The target is a DUF3127 domain-containing protein from Bacteroidota.

Target sequence (residues cited without a prefix): MEINGTLVSLLETNSGVGANGPWKKKTFVIETKDKFPKKVAITAWNEQADLADKLSSGSELKISFNLESREFNGKWYTDVKAWKIETFSGSAVSNENNDIPDFIPDETDPLPF

Starting antibody Fv (heavy chain H: and light chain L:, each numbered sequentially): VH: QVQLVQSGAEVKKPGSSVKVSCKASGGTIKDYKISWVRQAPGQGLEWMGWIFLFKDMLNYAQKFQGRVIITADESSNTAYMELNSLKSEDTAVYYCAKNSLDFGFSLSIERYNVIVIWGQGTMVTVSS VL: DIVLTQTPLSLPVSLGDQASISCRSSQSLLSSFGTNALHWYLQKPGQSPKLLIYKASNRYSGVPDRFSGSGSGTDFTLKISRVEAEDLGVYFCSQNLKDNVYTFGAGTKLELK

Folding the sequences together gives this model.
Amino acid sequence: MEINGTLVSLLETNSGVGANGPWKKKTFVIETKDKFPKKVAITAWNEQADLADKLSSGSELKISFNLESREFNGKWYTDVKAWKIETFSGSAVSNENNDIPDFIPDETDPLPF
Amino acid sequence: QVQLVQSGAEVKKPGSSVKVSCKASGGTIKDYKISWVRQAPGQGLEWMGWIFLFKDMLNYAQKFQGRVIITADESSNTAYMELNSLKSEDTAVYYCAKNSLDFGFSLSIERYNVIVIWGQGTMVTVSS
Amino acid sequence: DIVLTQTPLSLPVSLGDQASISCRSSQSLLSSFGTNALHWYLQKPGQSPKLLIYKASNRYSGVPDRFSGSGSGTDFTLKISRVEAEDLGVYFCSQNLKDNVYTFGAGTKLELK
Repeated sequence: MEINGTLVSLLETNSGVGANGPWKKKTFVIETKDKFPKKVAITAWNEQADLADKLSSGSELKISFNLESREFNGKWYTDVKAWKIETFSGSAVSNENNDIPDFIPDETDPLPF
Repeated sequence: QVQLVQSGAEVKKPGSSVKVSCKASGGTIKDYKISWVRQAPGQGLEWMGWIFLFKDMLNYAQKFQGRVIITADESSNTAYMELNSLKSEDTAVYYCAKNSLDFGFSLSIERYNVIVIWGQGTMVTVSS
Repeated sequence: DIVLTQTPLSLPVSLGDQASISCRSSQSLLSSFGTNALHWYLQKPGQSPKLLIYKASNRYSGVPDRFSGSGSGTDFTLKISRVEAEDLGVYFCSQNLKDNVYTFGAGTKLELK
């Protein structure tokens, strides 16, 4: 599956060293270029996370991804998992900002179970 | 109510290993991110690592990488922390603790992650 | 590593006093979600730490309203409006801005004069 969009924000990179060796995770948000633009959060692991770290805000991207859903505590969650990230040259330059994505949760949310 | 009950105090010699257990009740350990934190006498808190069986993920503090092994057993509902090559400076109370997690719209997005419920602690004394 | 500096390290009080404890971070704890990844714990003598405040300002369930947290970014404050005997112990701030790489402040001992 493929999606095209403009990079809106980069979220924190997470990394660690576990029983199965080093791991790295990067989540980033793109905006689609259709009639009704949507924000899509995309997760990249390991080598793909390294590539995602190098992205510039406002970059035009083509993301090849898999969808995976898992149930946790009675809720279904879907991950958009990138396996290939392509950039388009010549127009990817934009201001670097730590803008907060529109999907920021309510600050008064209780701790989960 | 989730509770974490740890194994009893241990006295160890330098160079040996210790394995502390942390049994959960009132919930399923697979669904928890379990952190291990230690406290030397009269000192502050030091995070050692966590395990999250649901995601098959581990993270070790760099200071303990190569000496610490964190595991969990779903069938016994128990997490374990093993610390190898013990030194006198490893004398501490060792805590297991459950994180409370909040996910965004996907499990890859942890909006915050807070240590909430602590075990009673296990004193490990390393002396010759 | 993100370093947390607590002040004071010792805070002698009389019962009924207002108490104020500071935690300063070596870098901003404001997440991409607009929440501060800073938490406050109380450890009473001979006991495990207990959560008081999460995400800088949210009281955990069962925590009296005499406890309040404030601050954002690098500077955070825990206040106790009227100190009671059960409030004596060591207060720790903690951060986990990146995925579960925890650090703790050195602690502030709240004790009777």

All structures and binding outcomes here were predicted by computation, and none was measured in an experiment.

The first mutant combined H:R111->V with L:D99->Y. H:R111 had no stable contact with the target, while L:D99, in CDR-L3, rested against N14. Modelled against the target, the mutant showed essentially no change in affinity. The valine made no lasting contact, the tyrosine only grazed T13, N14 and S15, and L:S32 lost its backbone hydrogen bond to E12. Neither original side chain seemed essential, and the starting sequence remained the working design.

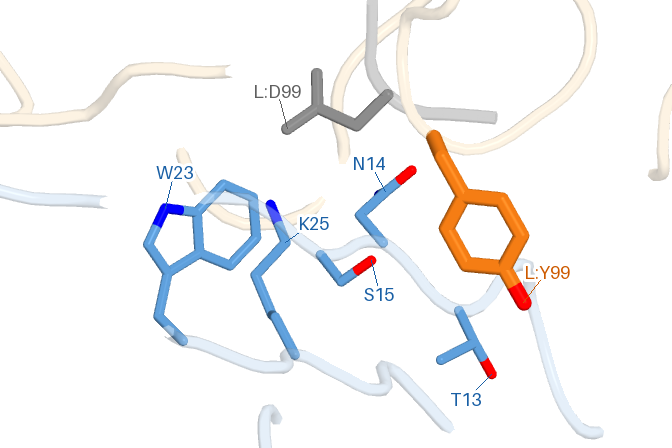
L:D99->Y beside target T13, N14 and S15, with the old side chain in gray, the new one in orange and target residues in blue. Throughout, dashed lines are the polar contacts of just the one model drawn; some don't hold up in repeat predictions, and the text doesn't count them.

Next came H:L107->H and L:K55->P. H:L107, in CDR-H3, lay against R70, F72 and Y77, whereas L:K55 had no regular partner on the target. With these swaps, the complex was predicted to form far less readily. No reliable binding arrangement emerged. A polar histidine may have suited the aromatic patch poorly, or proline may have distorted CDR-L2.

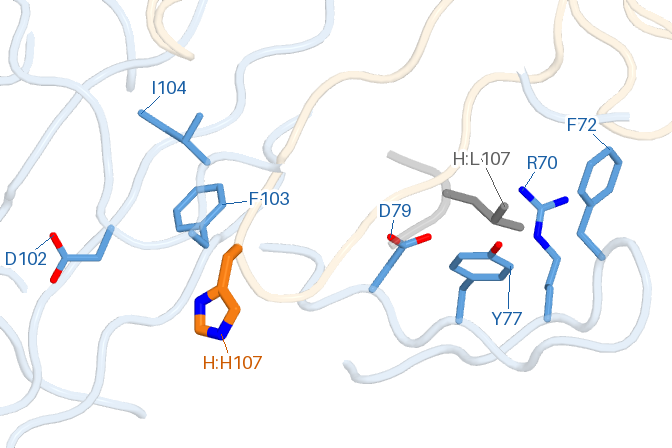
H:L107->H, overlaid on the working design's pose, near target R70, F72 and Y77.

The third mutant carried L:Y54->L, at a framework position without lasting target contact, and L:D99->N, at the position touching N14. The pair was worth a look because it hardly moved predicted binding. The leucine remained unengaged, the asparagine brushed N14, and the backbone hydrogen bond between L:S32 and E12 again disappeared. As before, the negative charge of L:D99 appeared dispensable, but neither swap was kept.

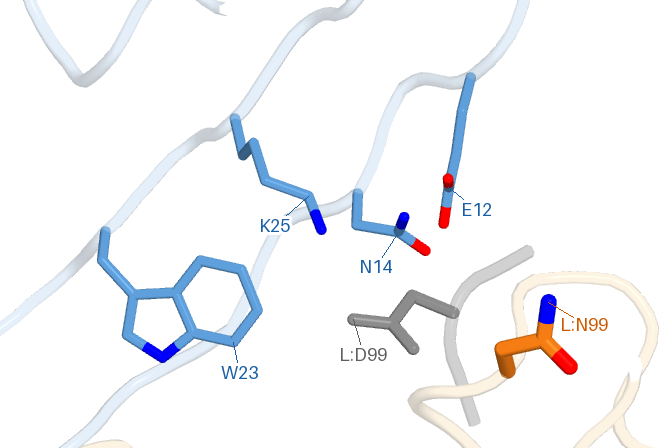
L:D99->N near target E12, N14, W23 and K25.

H:F105->Y was then paired with L:S32->D. The phenylalanine had contacted A41, and the serine had hydrogen-bonded to E12. Computed affinity stayed about the same. The tyrosine held A41 and reached I104, and H:Y32, H:K98 and H:L101 picked up F113. However, L:D32 let go of E12, plausibly through charge repulsion, while H:S108 lost D79 and H:I109 lost T27. Gains and losses may have cancelled, and the working design was unchanged.

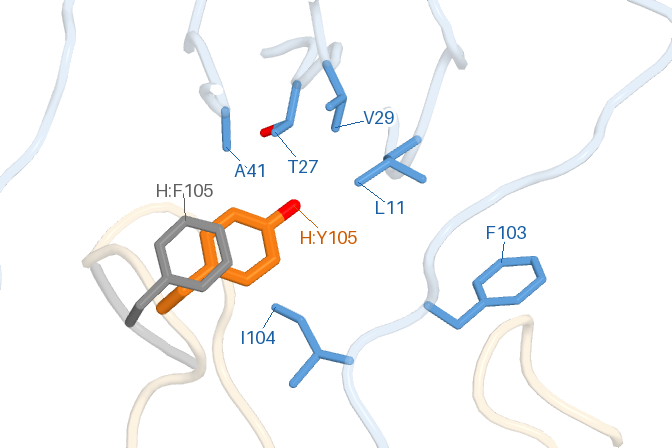
H:F105->Y among target L11, T27, A41 and I104.

The fifth mutant introduced H:F54->D and L:Y60->N. H:F54, in CDR-H2, lay across R70, E71 and F72 and made a backbone hydrogen bond to R70; L:Y60 had no persistent target contact. The altered binder was expected to form its complex much less readily, and it could not be placed with confidence. A likely explanation was that aspartate removed a broad packing surface and brought a negative charge near E71, although the light-chain swap could have contributed.

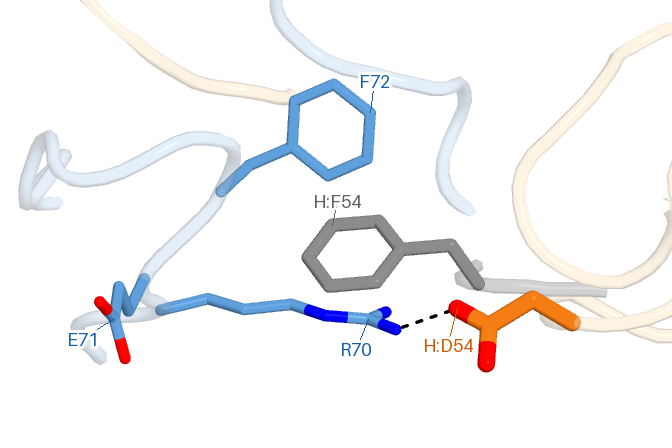
H:F54->D beside target R70, E71 and F72.

H:K55->E and H:M57->L both fell in CDR-H2. The lysine had sat close to the similarly charged K25, and the methionine had rested on W23 and W45. This pair merited attention because it improved predicted binding, and it became the working design. H:E55 formed salt bridges with K25 and R70, and H:L57 kept both tryptophan contacts. H:N59 gained a hydrogen bond to the V17 backbone, though H:S108 and L:S32 gave up some hydrogen bonding. Turning repulsion into attraction was the most plausible benefit, but the leucine's share could not be separated.

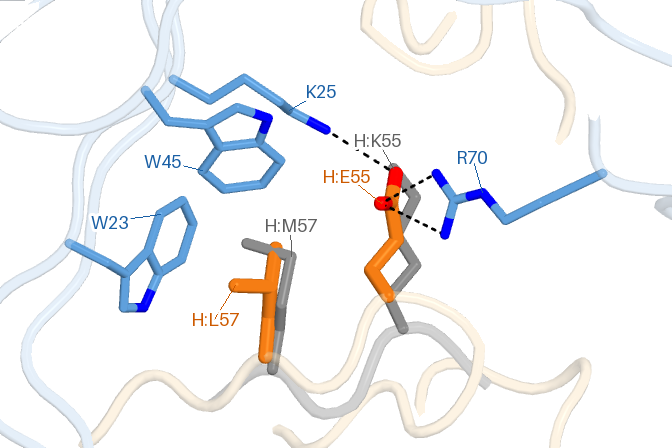
H:M57->L and H:K55->E with target W23, K25, W45 and R70.

On this new background came H:F105->N and H:V114->M, replacing residues that touched A41 and target L111, respectively. The prediction was a loss in affinity. The asparagine only skimmed Y77, T78 and D79, and the methionine found no stable partner. The binder shifted, bringing H:E55 near the like-charged D79 and loosening the hold of H:F52 and H:F54 on R70 to F72. Removing the ring of H:F105 may have unseated CDR-H3.

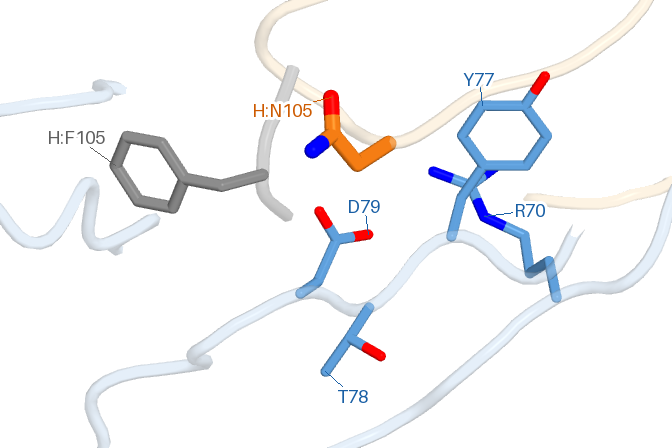
H:F105->N near target Y77, T78 and D79, with the earlier binder overlaid on the new pose.

The eighth mutant joined H:L58->V to H:L101->A. H:L58 contacted A19 and made a backbone hydrogen bond to W23, while H:L101 lightly touched F72 and P112. After these swaps, the complex was predicted to assemble far less readily. With no dependable pose, contacts could not explain the result. Valine, which branches close to the backbone, may have strained CDR-H2, or alanine may have left CDR-H3 poorly supported.

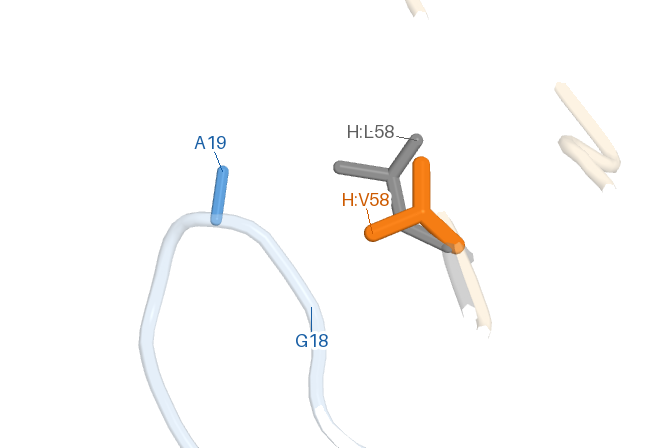
H:L58->V beside target G18 and A19.

H:F103->I and H:I109->L followed. The phenylalanine had nestled against F72 and Y77, and the isoleucine had grazed L11 and T27. These swaps were instructive because they impaired modelled binding. Both new residues kept the old partners, and L:F33 and L:N100 gained contacts with target L11 and N14, respectively. Yet H:F52 lost F72, H:F54 lost E71, and H:N59 lost its bond to V17. An aromatic ring at H:103 perhaps seated the binder better than an aliphatic group did.

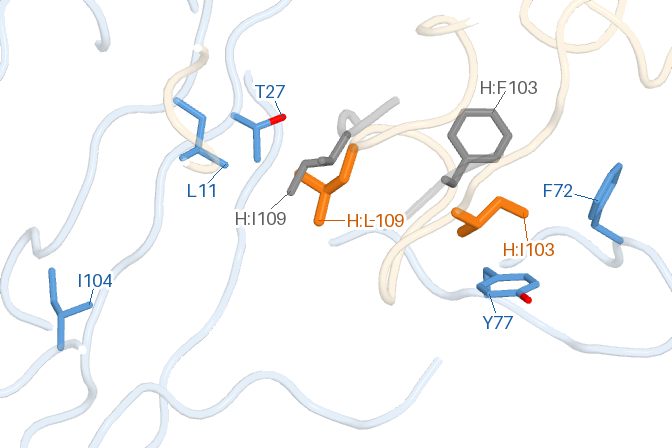
H:I109->L and H:F103->I with target L11, T27, F72 and Y77.

The tenth mutant contained H:F105->E and L:Y54->W. H:F105 rested on A41, and in the current working design L:Y54 touched target L111 and hydrogen-bonded to its backbone. Calculation indicated a large loss in affinity, and the binder's position was left uncertain. Placing a charge against nonpolar A41 was probably costly, consistent with tyrosine being tolerated there and asparagine faring worse. The bulkier tryptophan may also have interfered.

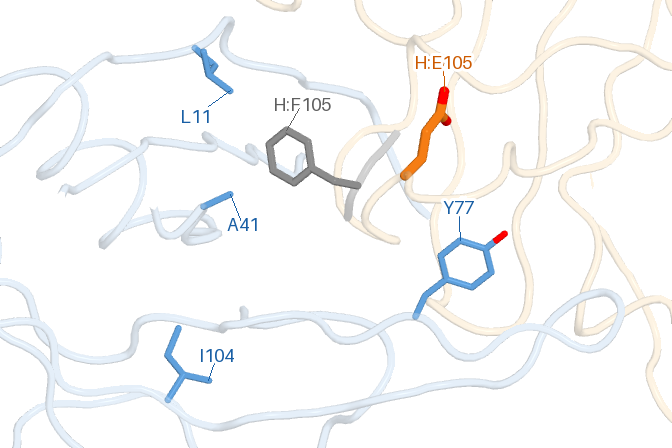
H:F105->E among target L11, A41, Y77 and I104.

H:L57->F and H:S106->M enlarged a residue lying on W23 and W45 and another that brushed Y77 and D79. So modified, the binder was expected to associate less readily. The phenylalanine retained both tryptophans, and the methionine met A41 and D79, but the binder moved. Although H:S108 and L:S32 regained hydrogen bonds, H:E55 lost K25, H:L58 lost W23 and H:Y60 lost G18. The extra bulk may have displaced CDR-H2.

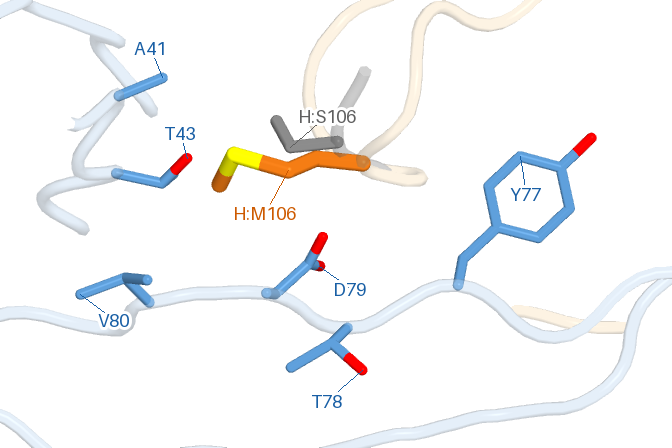
H:S106->M near target A41, T43, Y77 and D79.

The twelfth mutant combined H:E55->W with H:S108->D. The glutamate had bridged K25 and R70, and the serine had hydrogen-bonded to T27 and T43. The combination deserved a look because it severely impaired predicted binding. No trustworthy pose was obtained. Tryptophan could not have preserved the salt bridges, and aspartate may have been hard to bury against the threonines, so either swap could have been responsible.

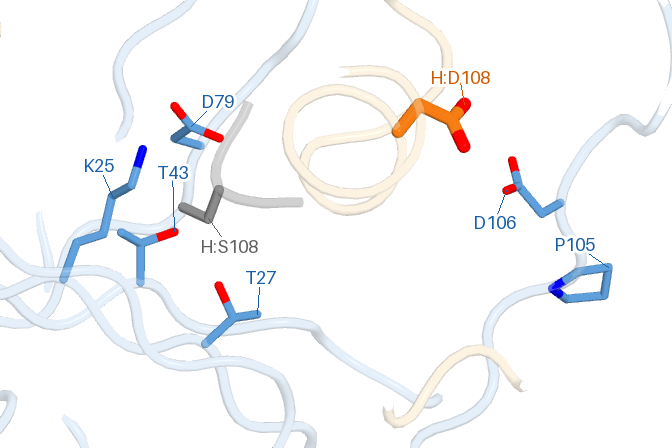
H:S108->D, overlaid on the working design's pose, near target K25, T27, T43 and D79.

H:L107->V and H:S108->T altered neighbours in CDR-H3, the leucine then touching R70 and Y77 and the serine bonding to T27 and T43. Assessed against the target, the mutant lost predicted affinity. Threonine preserved the hydrogen bonds but no longer packed against T27, while valine contacted Y77 and D79 and gave up R70. The shorter valine probably lacked leucine's reach.

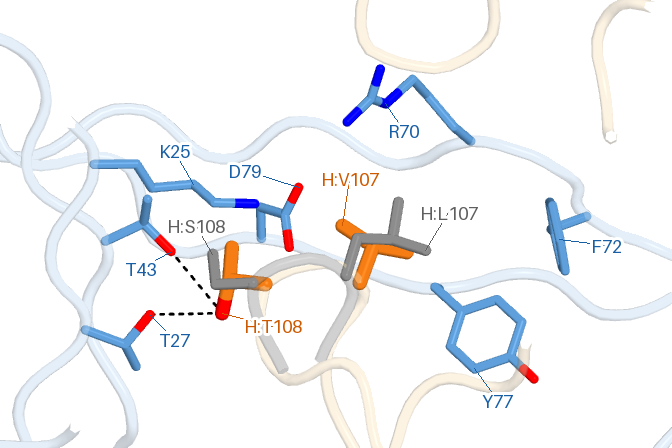
H:S108->T and H:L107->V with target T27, T43, R70, Y77 and D79.

The fourteenth mutant carried H:L58->A and H:Y112->E. H:L58 touched A19 and made its backbone hydrogen bond to W23, and H:Y112 leaned on target L111 and P112. With these swaps, the complex was predicted to form more readily, and the mutant became the working design. Alanine kept the bond to W23 but released A19, the glutamate had no lasting target contact, and the binder shifted, with L:D99 meeting N14. A small residue at H:58 may have let the loop settle in a way that leucine and valine did not, though neither swap was tested alone.

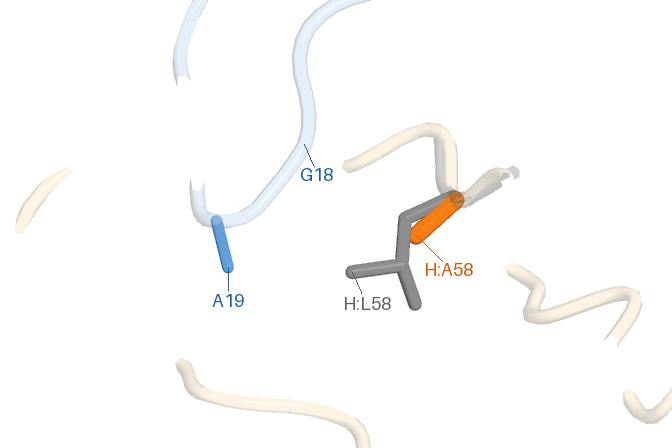
H:L58->A beside target G18 and A19.

H:L57->M and H:A58->L restored two starting residues. H:L57 had been lying on W23 and W45, and H:A58 held the backbone bond to W23. The reversal was informative because it greatly weakened computed binding. Methionine kept the tryptophans, while H:L58 now touched V17 and bonded to its backbone. H:S106 and H:S108 gained contacts, but H:N59 lost its bond to V17, H:E55 its bridge to K25, and H:F54 its packing against R70. This suggested that H:L57, H:A58 or both helped position the loop, and that H:E55 alone was not enough.

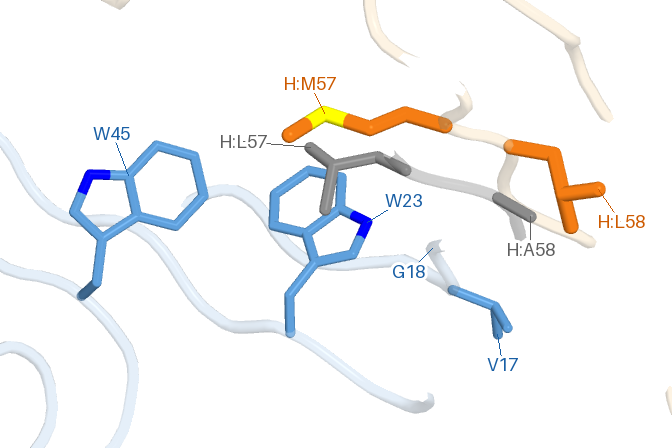
H:A58->L and H:L57->M with target V17, G18, W23 and W45.

H:L101->I and H:L107->P replaced one leucine that grazed F72 and another that lay against R70, F72 and Y77. The modelled result was a loss in affinity. Isoleucine engaged F72 more fully, and H:S108 added contacts with T27 and T43, but proline sat on Y77, T78 and D79, leaving R70 and F72. As with valine, lost reach was a plausible cause, perhaps compounded by a stiffer backbone.

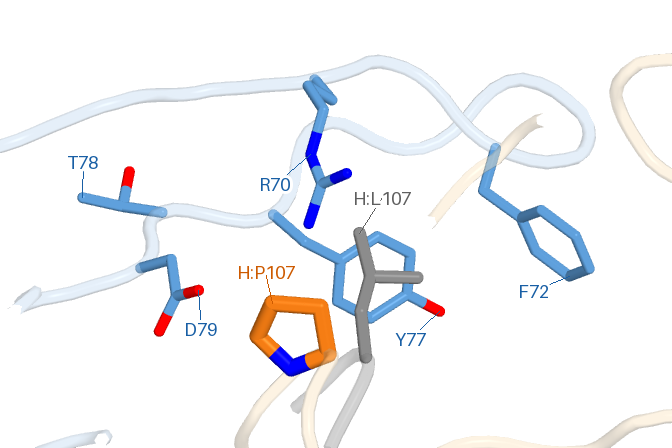
H:L107->P near target R70, F72, Y77, T78 and D79.

The best design overall was therefore the fourteenth mutant, which carried H:K55->E, H:M57->L, H:L58->A and H:Y112->E. It was predicted to bind far better than the starting antibody, with moderate confidence in the modelled interface.

Final sequence: VH: QVQLVQSGAEVKKPGSSVKVSCKASGGTIKDYKISWVRQAPGQGLEWMGWIFLFEDLANYAQKFQGRVIITADESSNTAYMELNSLKSEDTAVYYCAKNSLDFGFSLSIERENVIVIWGQGTMVTVSS VL: DIVLTQTPLSLPVSLGDQASISCRSSQSLLSSFGTNALHWYLQKPGQSPKLLIYKASNRYSGVPDRFSGSGSGTDFTLKISRVEAEDLGVYFCSQNLKDNVYTFGAGTKLELK

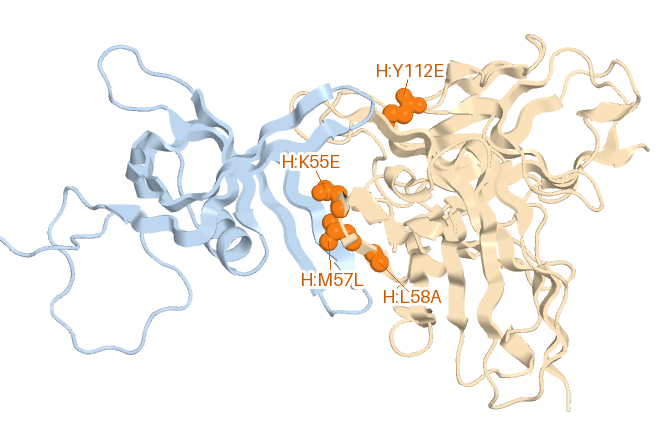
The whole final complex, with the target in pale blue, the binder in pale orange and side chains that differ from the start as orange spheres.

The predictions favored an interface carried mainly by CDR-H2 and CDR-H3. In CDR-H2 they favored an aromatic H:F54 across R70 to F72, an acidic H:E55 between K25 and R70, and leucine at H:57 against W23 and W45, together with a small alanine at H:58. In CDR-H3 they favored phenylalanine at H:103 against F72 and Y77, phenylalanine or tyrosine at H:105 over A41, leucine at H:107 spanning R70, F72 and Y77, and a small hydroxyl residue at H:108 beside T43. The light-chain contacts at L:32 and L:99 appeared more tolerant.

Because the swaps came in pairs, these preferences remained inferences. The features to avoid were charged or small polar replacements for the aromatic contacts, a positive charge facing K25, added bulk around H:55 to H:58, and histidine, valine or proline at H:107. New contacts elsewhere generally did not rescue predicted binding once CDR-H2 had lost part of its hold.